# Tuning a nanobody against a bacterial glyoxalase family protein

The target is a glyoxalase family protein, possibly just one domain of it: MLKKLWCNMMVADVNKAIEFYADVLGFQHVMSVPMGAEEVLFQHDRNKVLVYALIKNGDIELMLQEQKSLRENIPAFADSADISSSAVLYFEVDDLETLAARLKTQCEVVRDLHDTFYGMKEFYVKDLNGYVLGFAQPAAR

The starting binder is a 113-residue nanobody (VHH): DVQLQASGGGSVQAGGSLRLSCVASQNISDFYLLGWYRQVPGSQRERVALIVFLLTGYAGSVEGRFTISRDNAKNSIYLQMNNLKPEDSAVYYCRAYNERAYWGQGTQVTVSS

The two are predicted to dock like this:
């Protein structure tokens, strides 16, 4: 039986990813691990080179791992050339129009606000590493 | 509340081995971090080894000699300590963290030259 899901995202720079998700989506730093893995930080220290972080927004948690570290952990990634994914992180949100207006000024827009045939209003951007983030709210009637 | 029970300490000659155990009162898969720390009198606790999801890490002074591991079925974490040196003598504490930090009561390791 599955108990919990964590998405572990390969990133080029853990500090920048923490800041992006904090500034853009309001994620908060939970803990991080500096290079050398000799300590755990429970407050974000931008002056350290980080290999791992856990961030959260409400019940949503994401793991961020520096690309060299993650390639060493997972042999399947050892020879991959770039950070990439064919998966979308899809979030249901409140007040999508306000969020989309703000994100347009901060991110590359992949697909602007639109209504779908399945009753959702949606908006898509890329994060700093090229991951696609989708945001949705039930469409108004 | 979470309780951690550390054991396995003792006295050993330099070059010897010991295995520390720490049993948790709840499922250890619920924690973001599992680890071992040590303290000598008059000093702060120092990190010895940790598990953070897919990562393991070691203090430089113990890398290659110590191995942290876990057994989820027994709610236990372990520290295998090989090639022990007198400077490894300390009280060893296990730690677990999710939204709060929890500590074991400690187990004494004494390495004589």
């Amino acid at each position: 039986m599955l108990k919990k899901l964590w998405c572990n995202m390969m990133v080029a720079d853990v500090n920048k990813a923490i800041e992006f998700y904090a500034d853009v989506l309001g994620f908060q730093h939970v803990m991080s691990v500096p290079m050398g893995a000799e300590e755990v930080l429970f407050q974000h220290d931008r002056n350290k080179v980080l290999v791992y972080a856990l961030i959260k927004n409400g019940d949503i948690e994401l793991m961020l791992q520096e690309q060299k570290s993650l390639r060493e952990n997972i042999p399947a990634f050892a020879d991959s050339a770039d950070i990439s994914s064919s998966a979308v992180l899809y979030f249901e949100v409140d007040d999508l129009e306000t969020l989309a207006a703000r994100l347009k000024t901060q991110c590359e827009v992949v697909r602007d606000l639109h209504d779908t045939f399945y009753g959702m209003k949606e908006f898509y951007v890329k994060d700093l590493n090229g991951y696609v983030l989708g945001f949705a709210q039930p469409a108004a009637r | 509340d979470v309780q951690l029970q550390a054991s396995g300490g003792g006295s050993v000659q330099a070059g010897g081995s010991l295995r520390l155990s720490c049993v948790a009162s709840q499922n250890i898969s619920d924690f973001y971090l599992l680890g071992w720390y040590r303290q000598v009198p008059g000093s702060q606790r120092e990190r010895v080894a940790l598990i953070v999801f897919l990562l393991t890490g070691y203090a430089g002074s113990v890398e290659g000699r110590f191995t942290i591991s876990r057994d989820n079925a027994k709610n236990s974490i372990y520290l295998q300590m090989n090639n022990l040196k007198p400077e490894d003598s300390a009280v060893y504490y296990c730690r677990a963290y999710n939204e709060r930090a929890y500590w074991g009561q400690g187990t004494q390791v004494t390495v004589s030259s």

The target site includes strand residues Asn8, Val30, Met31, Val33, Tyr52, Met63 and Gln65, a loop stretch containing Ala37, Glu38, Val40 and Phe42, and nearby Trp6 and helical Asn73. Numbering runs sequentially along each chain, with no antibody scheme, and every swap is in the binder.

All structures and binding changes here are computed predictions, and none has been checked by measurement. The starting design, which the model cannot place on the target with confidence, is our first lead.

## Round 1: Phe53Trp, Gly57Asn, Arg95Lys

By the model's reckoning, this triple variant is a weaker binder than the current lead. It enlarges an aromatic and replaces a flexible glycine in CDR2, while keeping a positive charge in CDR3. Neither design has a reliable pose, so there are no contacts to explain the difference. We keep the starting sequence.

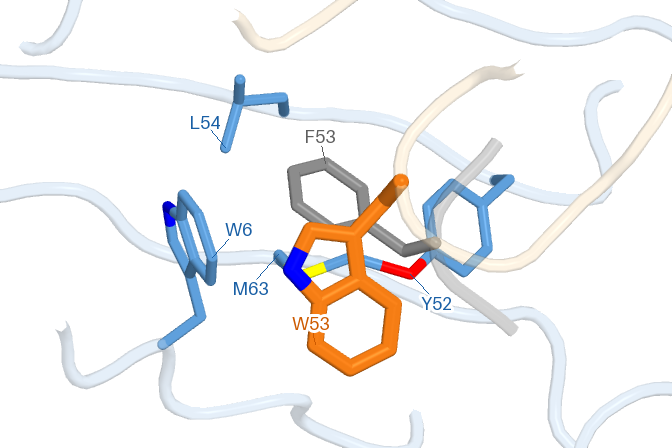
Phe53Trp with target Trp6, Tyr52, Leu54 and Met63, showing the old side chain in gray, the new one in orange and target residues in blue. The close-ups each come from a single predicted structure, whose polar contacts are dashed; the text counts only contacts that most of the models share.

## Round 2: Val52Ile, Phe53Met, Glu99Arg

For this variant, we'd expect stronger binding than the current lead's, and a credible pose now appears. In CDR2, Ile52 nestles against target Val33, Ala37 and Val40, while Met53 lies on target Met31 and Tyr52. In CDR3, Arg99 rests against target Phe42.

Aliphatic side chains plausibly suit this greasy surface, and arginine can lie along an aromatic ring, but we can't divide the credit. All three swaps carry forward.

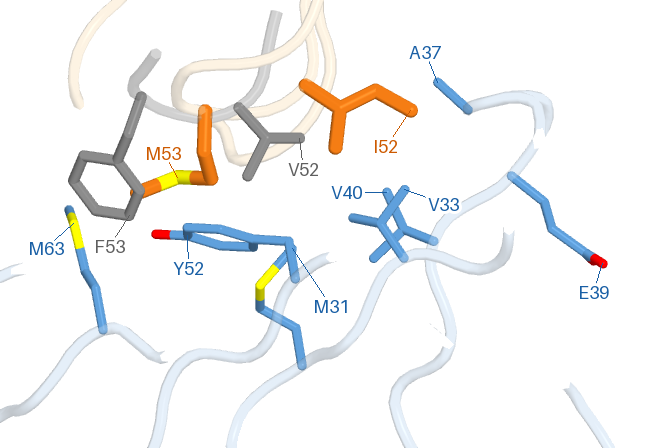
Val52Ile and Phe53Met with target Met31, Val33, Ala37, Val40 and Tyr52.

## Round 3: Tyr32Phe, Leu50Tyr, Leu55Val

Given these three swaps, predicted binding drops and the pose becomes uncertain. In the lead, CDR1's Tyr32 covers target Val30, Met31 and Phe42. In CDR2, Leu50 touches target Glu38, and Leu55 meets target Val33 and Tyr52. The missing hydroxyl, the added ring or the shorter reach could each be responsible. The lead stays.

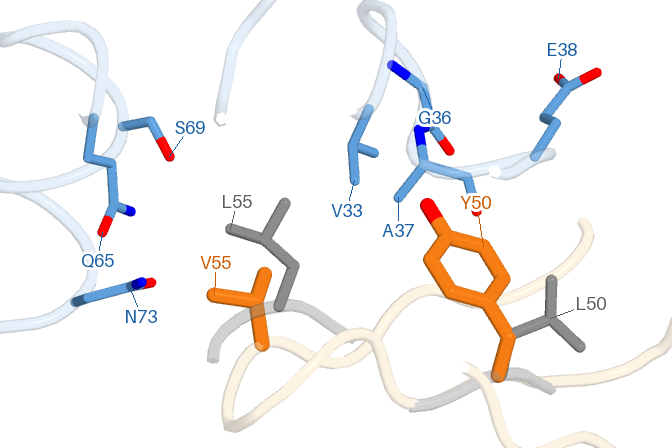
Leu55Val and Leu50Tyr, overlaid on the earlier design's pose, with target Val33, Ala37, Glu38 and Asn73.

## Round 4: Ile52Thr, Leu54Gln, Arg99Met

Introduced together, these swaps are predicted to impair binding severely, leaving no dependable pose. Ile52 had three hydrophobic partners, CDR2's Leu54 sat on target Met63, and Arg99 on target Phe42. Putting polar groups at two nonpolar contacts is a likely cost, though removing the arginine may matter too. None is kept.

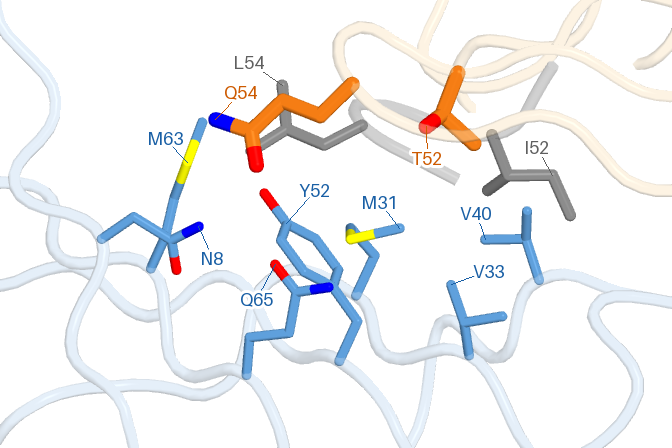
Ile52Thr and Leu54Gln, overlaid on the earlier design's pose, with target Val33, Val40, Tyr52 and Met63.

## Round 5: Leu50Met

With Leu50Met, predicted affinity decreases. Leucine leans on target Glu38, whereas the methionine variant can't be placed with confidence. Both side chains are hydrophobic, so leucine's compact shape may matter, but without a pose that is a guess. Leu50 stays.

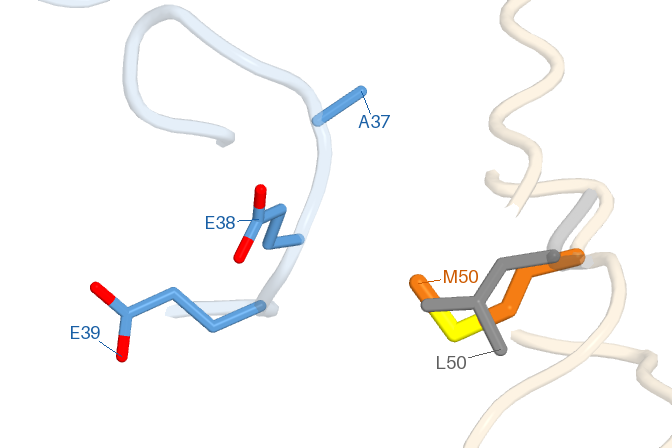
Leu50Met with target Ala37, Glu38 and Glu39.

## Round 6: Leu54Glu, Tyr97Asp, Asn98Asp

The model rates this variant a weaker binder than the current lead and finds no trustworthy pose. Leu54 was against target Met63, while in CDR3, Tyr97 lay on target Phe42 and Asn98 just grazed it. Carboxylates are costly to pull out of water, so three beside nonpolar partners probably fit poorly. We discard the set.

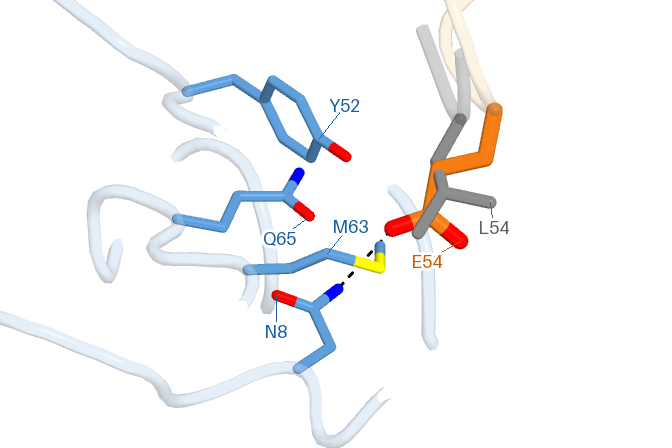
Leu54Glu with target Asn8, Tyr52, Met63 and Gln65.

## Round 7: Leu33Glu, Leu54Pro, Asn98Asp

Here we'd expect much weaker binding than the current lead's, again without a settled pose. CDR1's Leu33, which touched target Val40, becomes charged, as does Asn98 at the edge of target Phe42. Proline constrains the backbone where Leu54 met target Met63. Any of these could contribute, and the lead is unchanged.

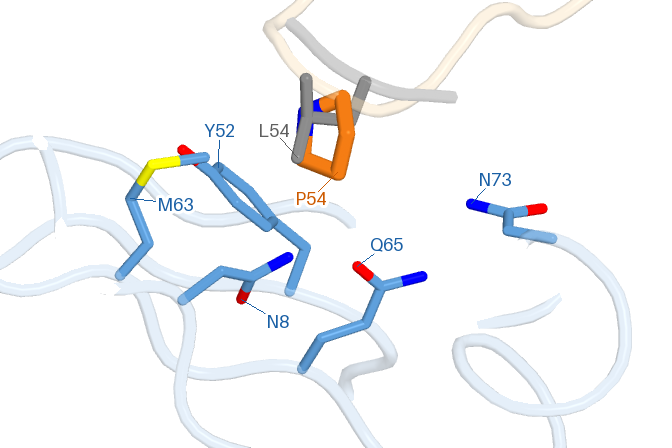
Leu54Pro with target Asn8, Tyr52, Met63, Gln65 and Asn73.

## Round 8: Leu54Ile, Tyr97Leu

Given this pair, computed binding rises sharply. Ile54 keeps leucine's contact with target Met63 and adds target Tyr52. Leu97 keeps tyrosine's contact with target Phe42 and adds target Val40. Each gains a hydrophobic partner without growing, which suggests a better fit of shape, although this round alone can't say which matters. Both carry forward.

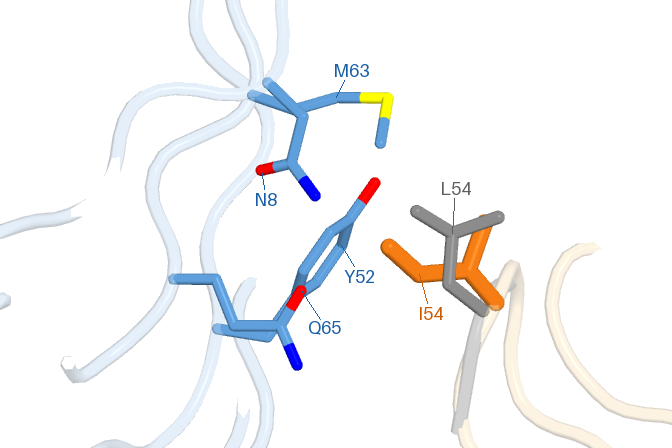
Leu54Ile with target Asn8, Tyr52, Met63 and Gln65.

## Round 9: Ile54Leu

Introduced into the current lead, Ile54Leu has essentially no predicted effect on binding. The packing against target Tyr52 and Met63 gives way to a hydrogen bond from the binder's backbone to target Asn73.

This variant is also the round 2 design plus Tyr97Leu alone, so that swap appears to account for most of round 8's gain. With nothing to choose between the isomers, Ile54 stays.

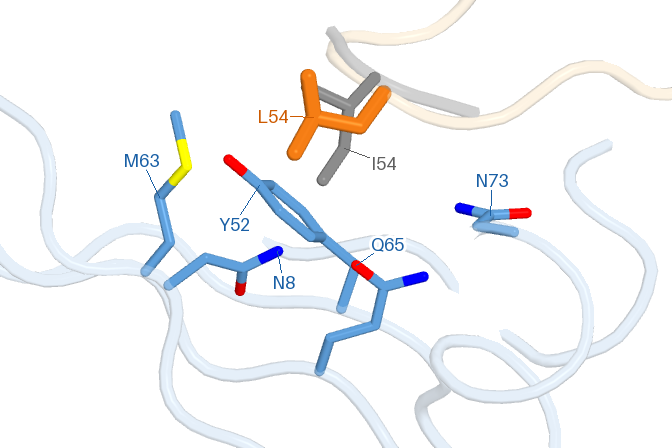
Ile54Leu with target Tyr52, Met63, Gln65 and Asn73.

## Round 10: Ile54Tyr, Leu97Pro

With these two swaps, affinity is expected to fall a long way, and the pose is no longer reliable. A large ring replaces the isoleucine against target Tyr52 and Met63, and proline removes the leucine spanning target Val40 and Phe42. Losing Leu97 is a reasonable suspect after round 9, but crowding by the tyrosine is possible too. Neither is kept.

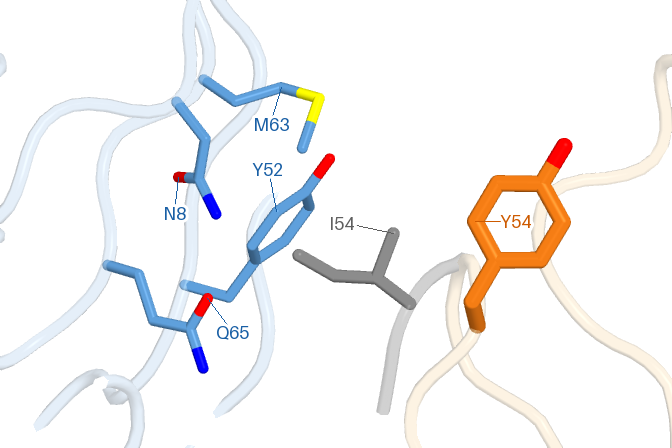
Ile54Tyr, overlaid on the earlier design's pose, with target Asn8, Tyr52, Met63 and Gln65.

## Round 11: Leu50Phe

By the model's estimate, Leu50Phe binds more weakly than the current lead. The ring contacts target Ala37 instead of Glu38, and binder Met53 picks up target Trp6. However, the binder's framework Arg47 loses its salt bridge to target Glu38, and Ile52 loses target Ala37. The extra bulk seems to disturb neighboring contacts, so we keep leucine.

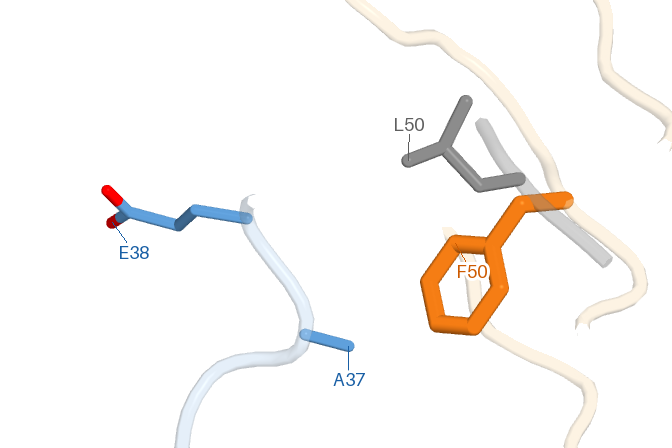
Leu50Phe with target Ala37 and Glu38.

## Round 12: Leu50Asn

For Leu50Asn, we'd expect binding on par with the current lead's. Asparagine trades the packing on target Glu38 for a hydrogen bond to the backbone of target Ala37, and binder Arg47 gains one to that backbone too. A neutral polar group of roughly leucine's shape apparently fits here, but the tie leaves Leu50 in place.

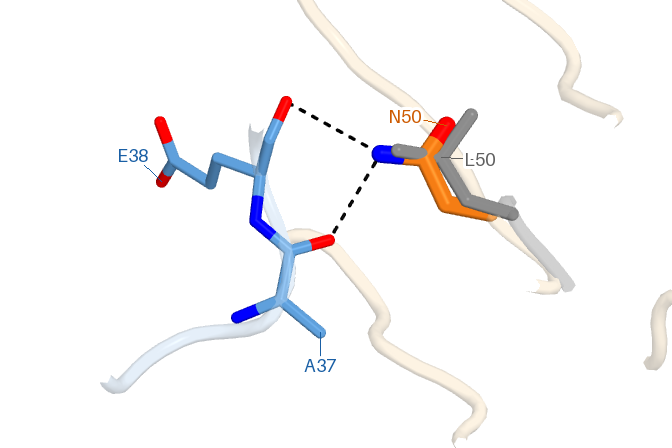
Leu50Asn with target Ala37 and Glu38.

## Round 13: Gly57Ser

Given Gly57Ser, modelled binding rises. This CDR2 glycine only brushed target Ala37, whereas serine both packs against it and hydrogen bonds to its backbone. A small hydroxyl-bearing side chain seems well matched to a loop backbone so close by. This single swap joins the lead.

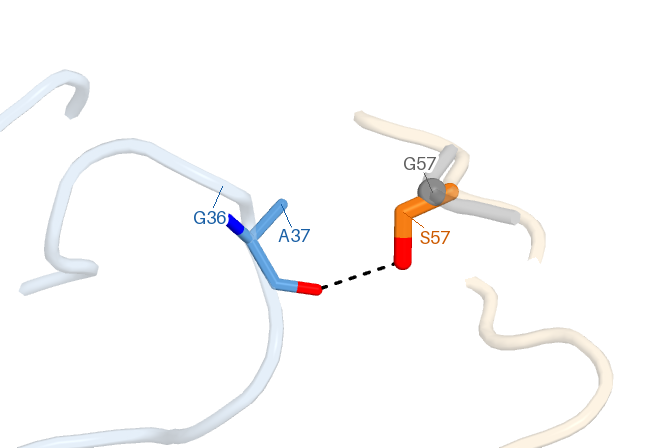
Gly57Ser with target Gly36 and Ala37.

## Round 14: Ile54Ser

In this binder, Ile54Ser is predicted to impair binding. Contact with target Tyr52 and Met63 is replaced by a backbone hydrogen bond to target Asn73. Leucine made the same trade at no apparent cost, so the contacts alone don't explain the drop. Serine may simply offer too little hydrophobic bulk. Ile54 stays.

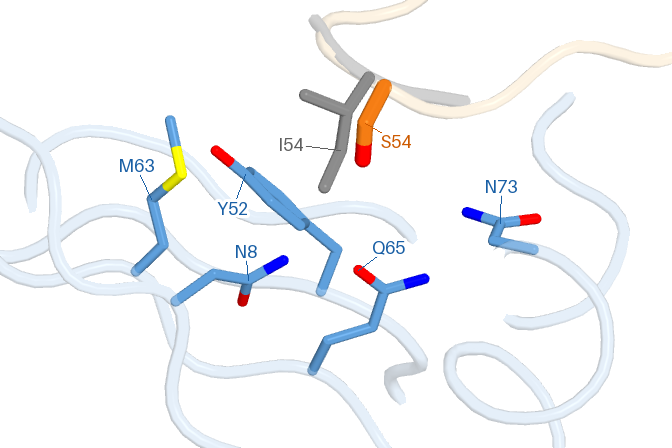
Ile54Ser with target Tyr52, Met63, Gln65 and Asn73.

## Round 15: Ile28Leu, Ile54Pro, Asn98Asp

With this trio, predicted affinity decreases. CDR1 position 28 has no stable target contact either way, and position 98 still only skims target Phe42. Pro54 keeps target Tyr52 and Met63 and adds the backbone hydrogen bond to target Asn73.

The losses are next door: binder Ile52 leaves target Ala37, and Met53 leaves target Met31 and Tyr52. Proline may be reshaping CDR2, though its effect isn't isolated. The lead holds.

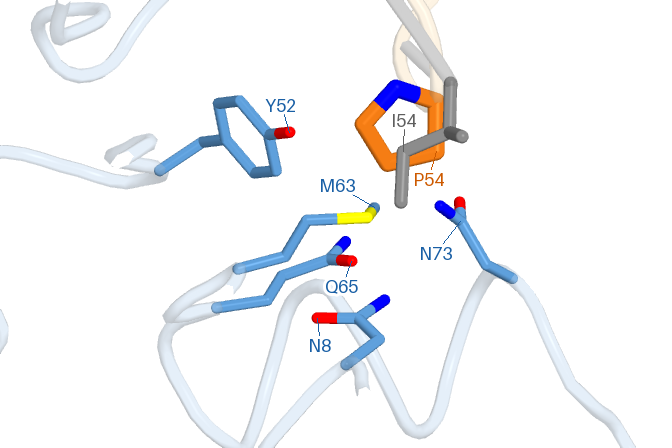
Ile54Pro with target Tyr52, Met63, Gln65 and Asn73.

## Round 16: Leu50Glu

The model makes Leu50Glu a far weaker binder than the current lead. Glutamate hardly reaches target Glu38, where leucine packed. Binder Leu55 also loses target Val33, and Ser57 loses both its hydrogen bond and its packing with target Ala37. Since neutral asparagine was tolerated, repulsion from target Glu38 is a likely cause. We keep Leu50.

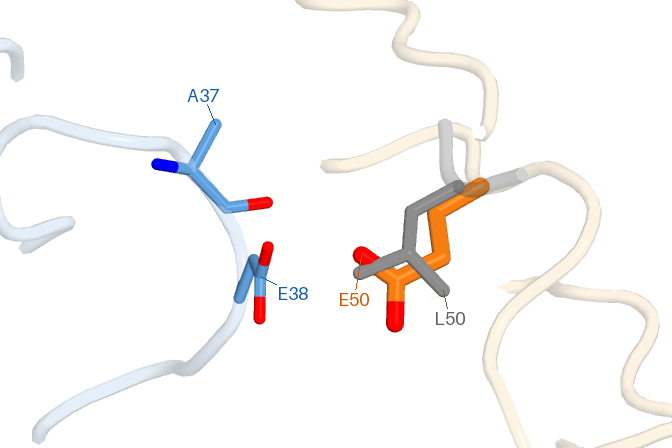
Leu50Glu with target Ala37 and Glu38.

## Round 17: Leu33Ile, Ile52Val, Ser57Ile

For this variant, we'd expect far weaker binding than the current lead's, with no convincing pose. Position 33 changes its branching at target Val40, position 52 shortens against target Val33, Ala37 and Val40, and position 57 loses the hydroxyl suited to target Ala37's backbone. Several mismatches along one loop may add up, but we can't separate them. None is kept.

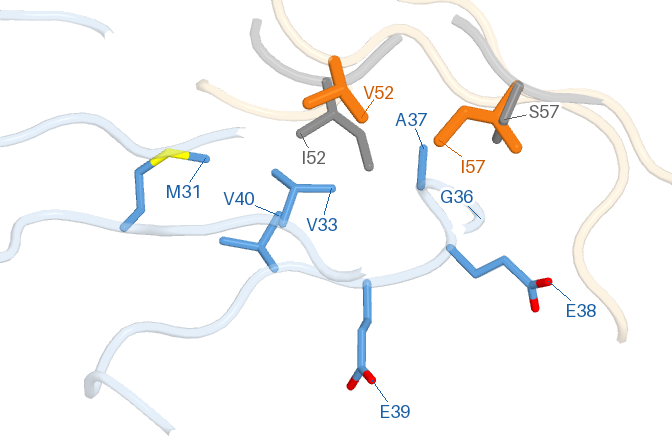
Ile52Val and Ser57Ile, overlaid on the earlier design's pose, with target Val33, Gly36, Ala37 and Val40.

## What this target wants

The best design comes from round 13 and carries Val52Ile, Phe53Met, Leu54Ile, Gly57Ser, Tyr97Leu and Glu99Arg. It has a confident modelled interface and is predicted to bind far better than the start.

Its sequence is: DVQLQASGGGSVQAGGSLRLSCVASQNISDFYLLGWYRQVPGSQRERVALIIMILTSYAGSVEGRFTISRDNAKNSIYLQMNNLKPEDSAVYYCRALNRRAYWGQGTQVTVSS

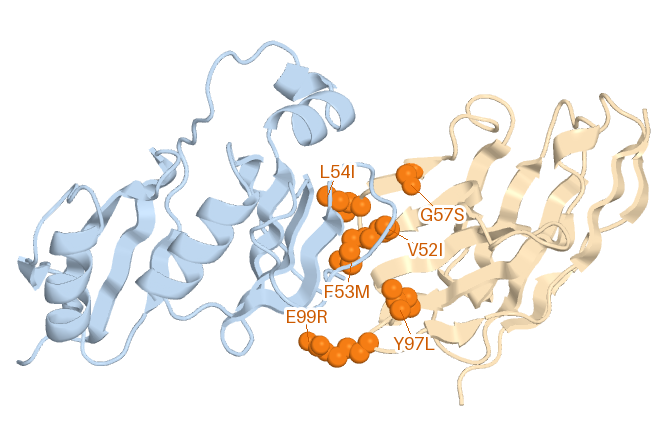
The whole final complex, with the target in pale blue, the binder in pale orange and side chains that differ from the start as orange spheres.

The predictions favor a mostly aliphatic CDR2. Binder Ile52, Met53, Ile54 and Leu55 together cover target Met31, Val33, Ala37, Val40, Tyr52 and Met63, with leucine about as good as isoleucine at 54. Target Val40 and Phe42 are best served by leucine at binder position 97. Binder Tyr32 and Arg99 also meet that phenylalanine, and Leu33 meets the valine, though these three were never changed alone.

Around target Ala37 and Glu38, the predictions favor small serine at binder position 57 for its hydrogen bond to the target backbone. Position 50 does best with a compact, uncharged leucine or asparagine, and binder Arg47 supplies a salt bridge to target Glu38.

They argue against longer or bulkier side chains at 50, especially acidic glutamate, and against serine at 54. Prolines at 54 or 97 and acids facing the hydrophobic patch also look unfavorable, although that evidence comes only from combined swaps.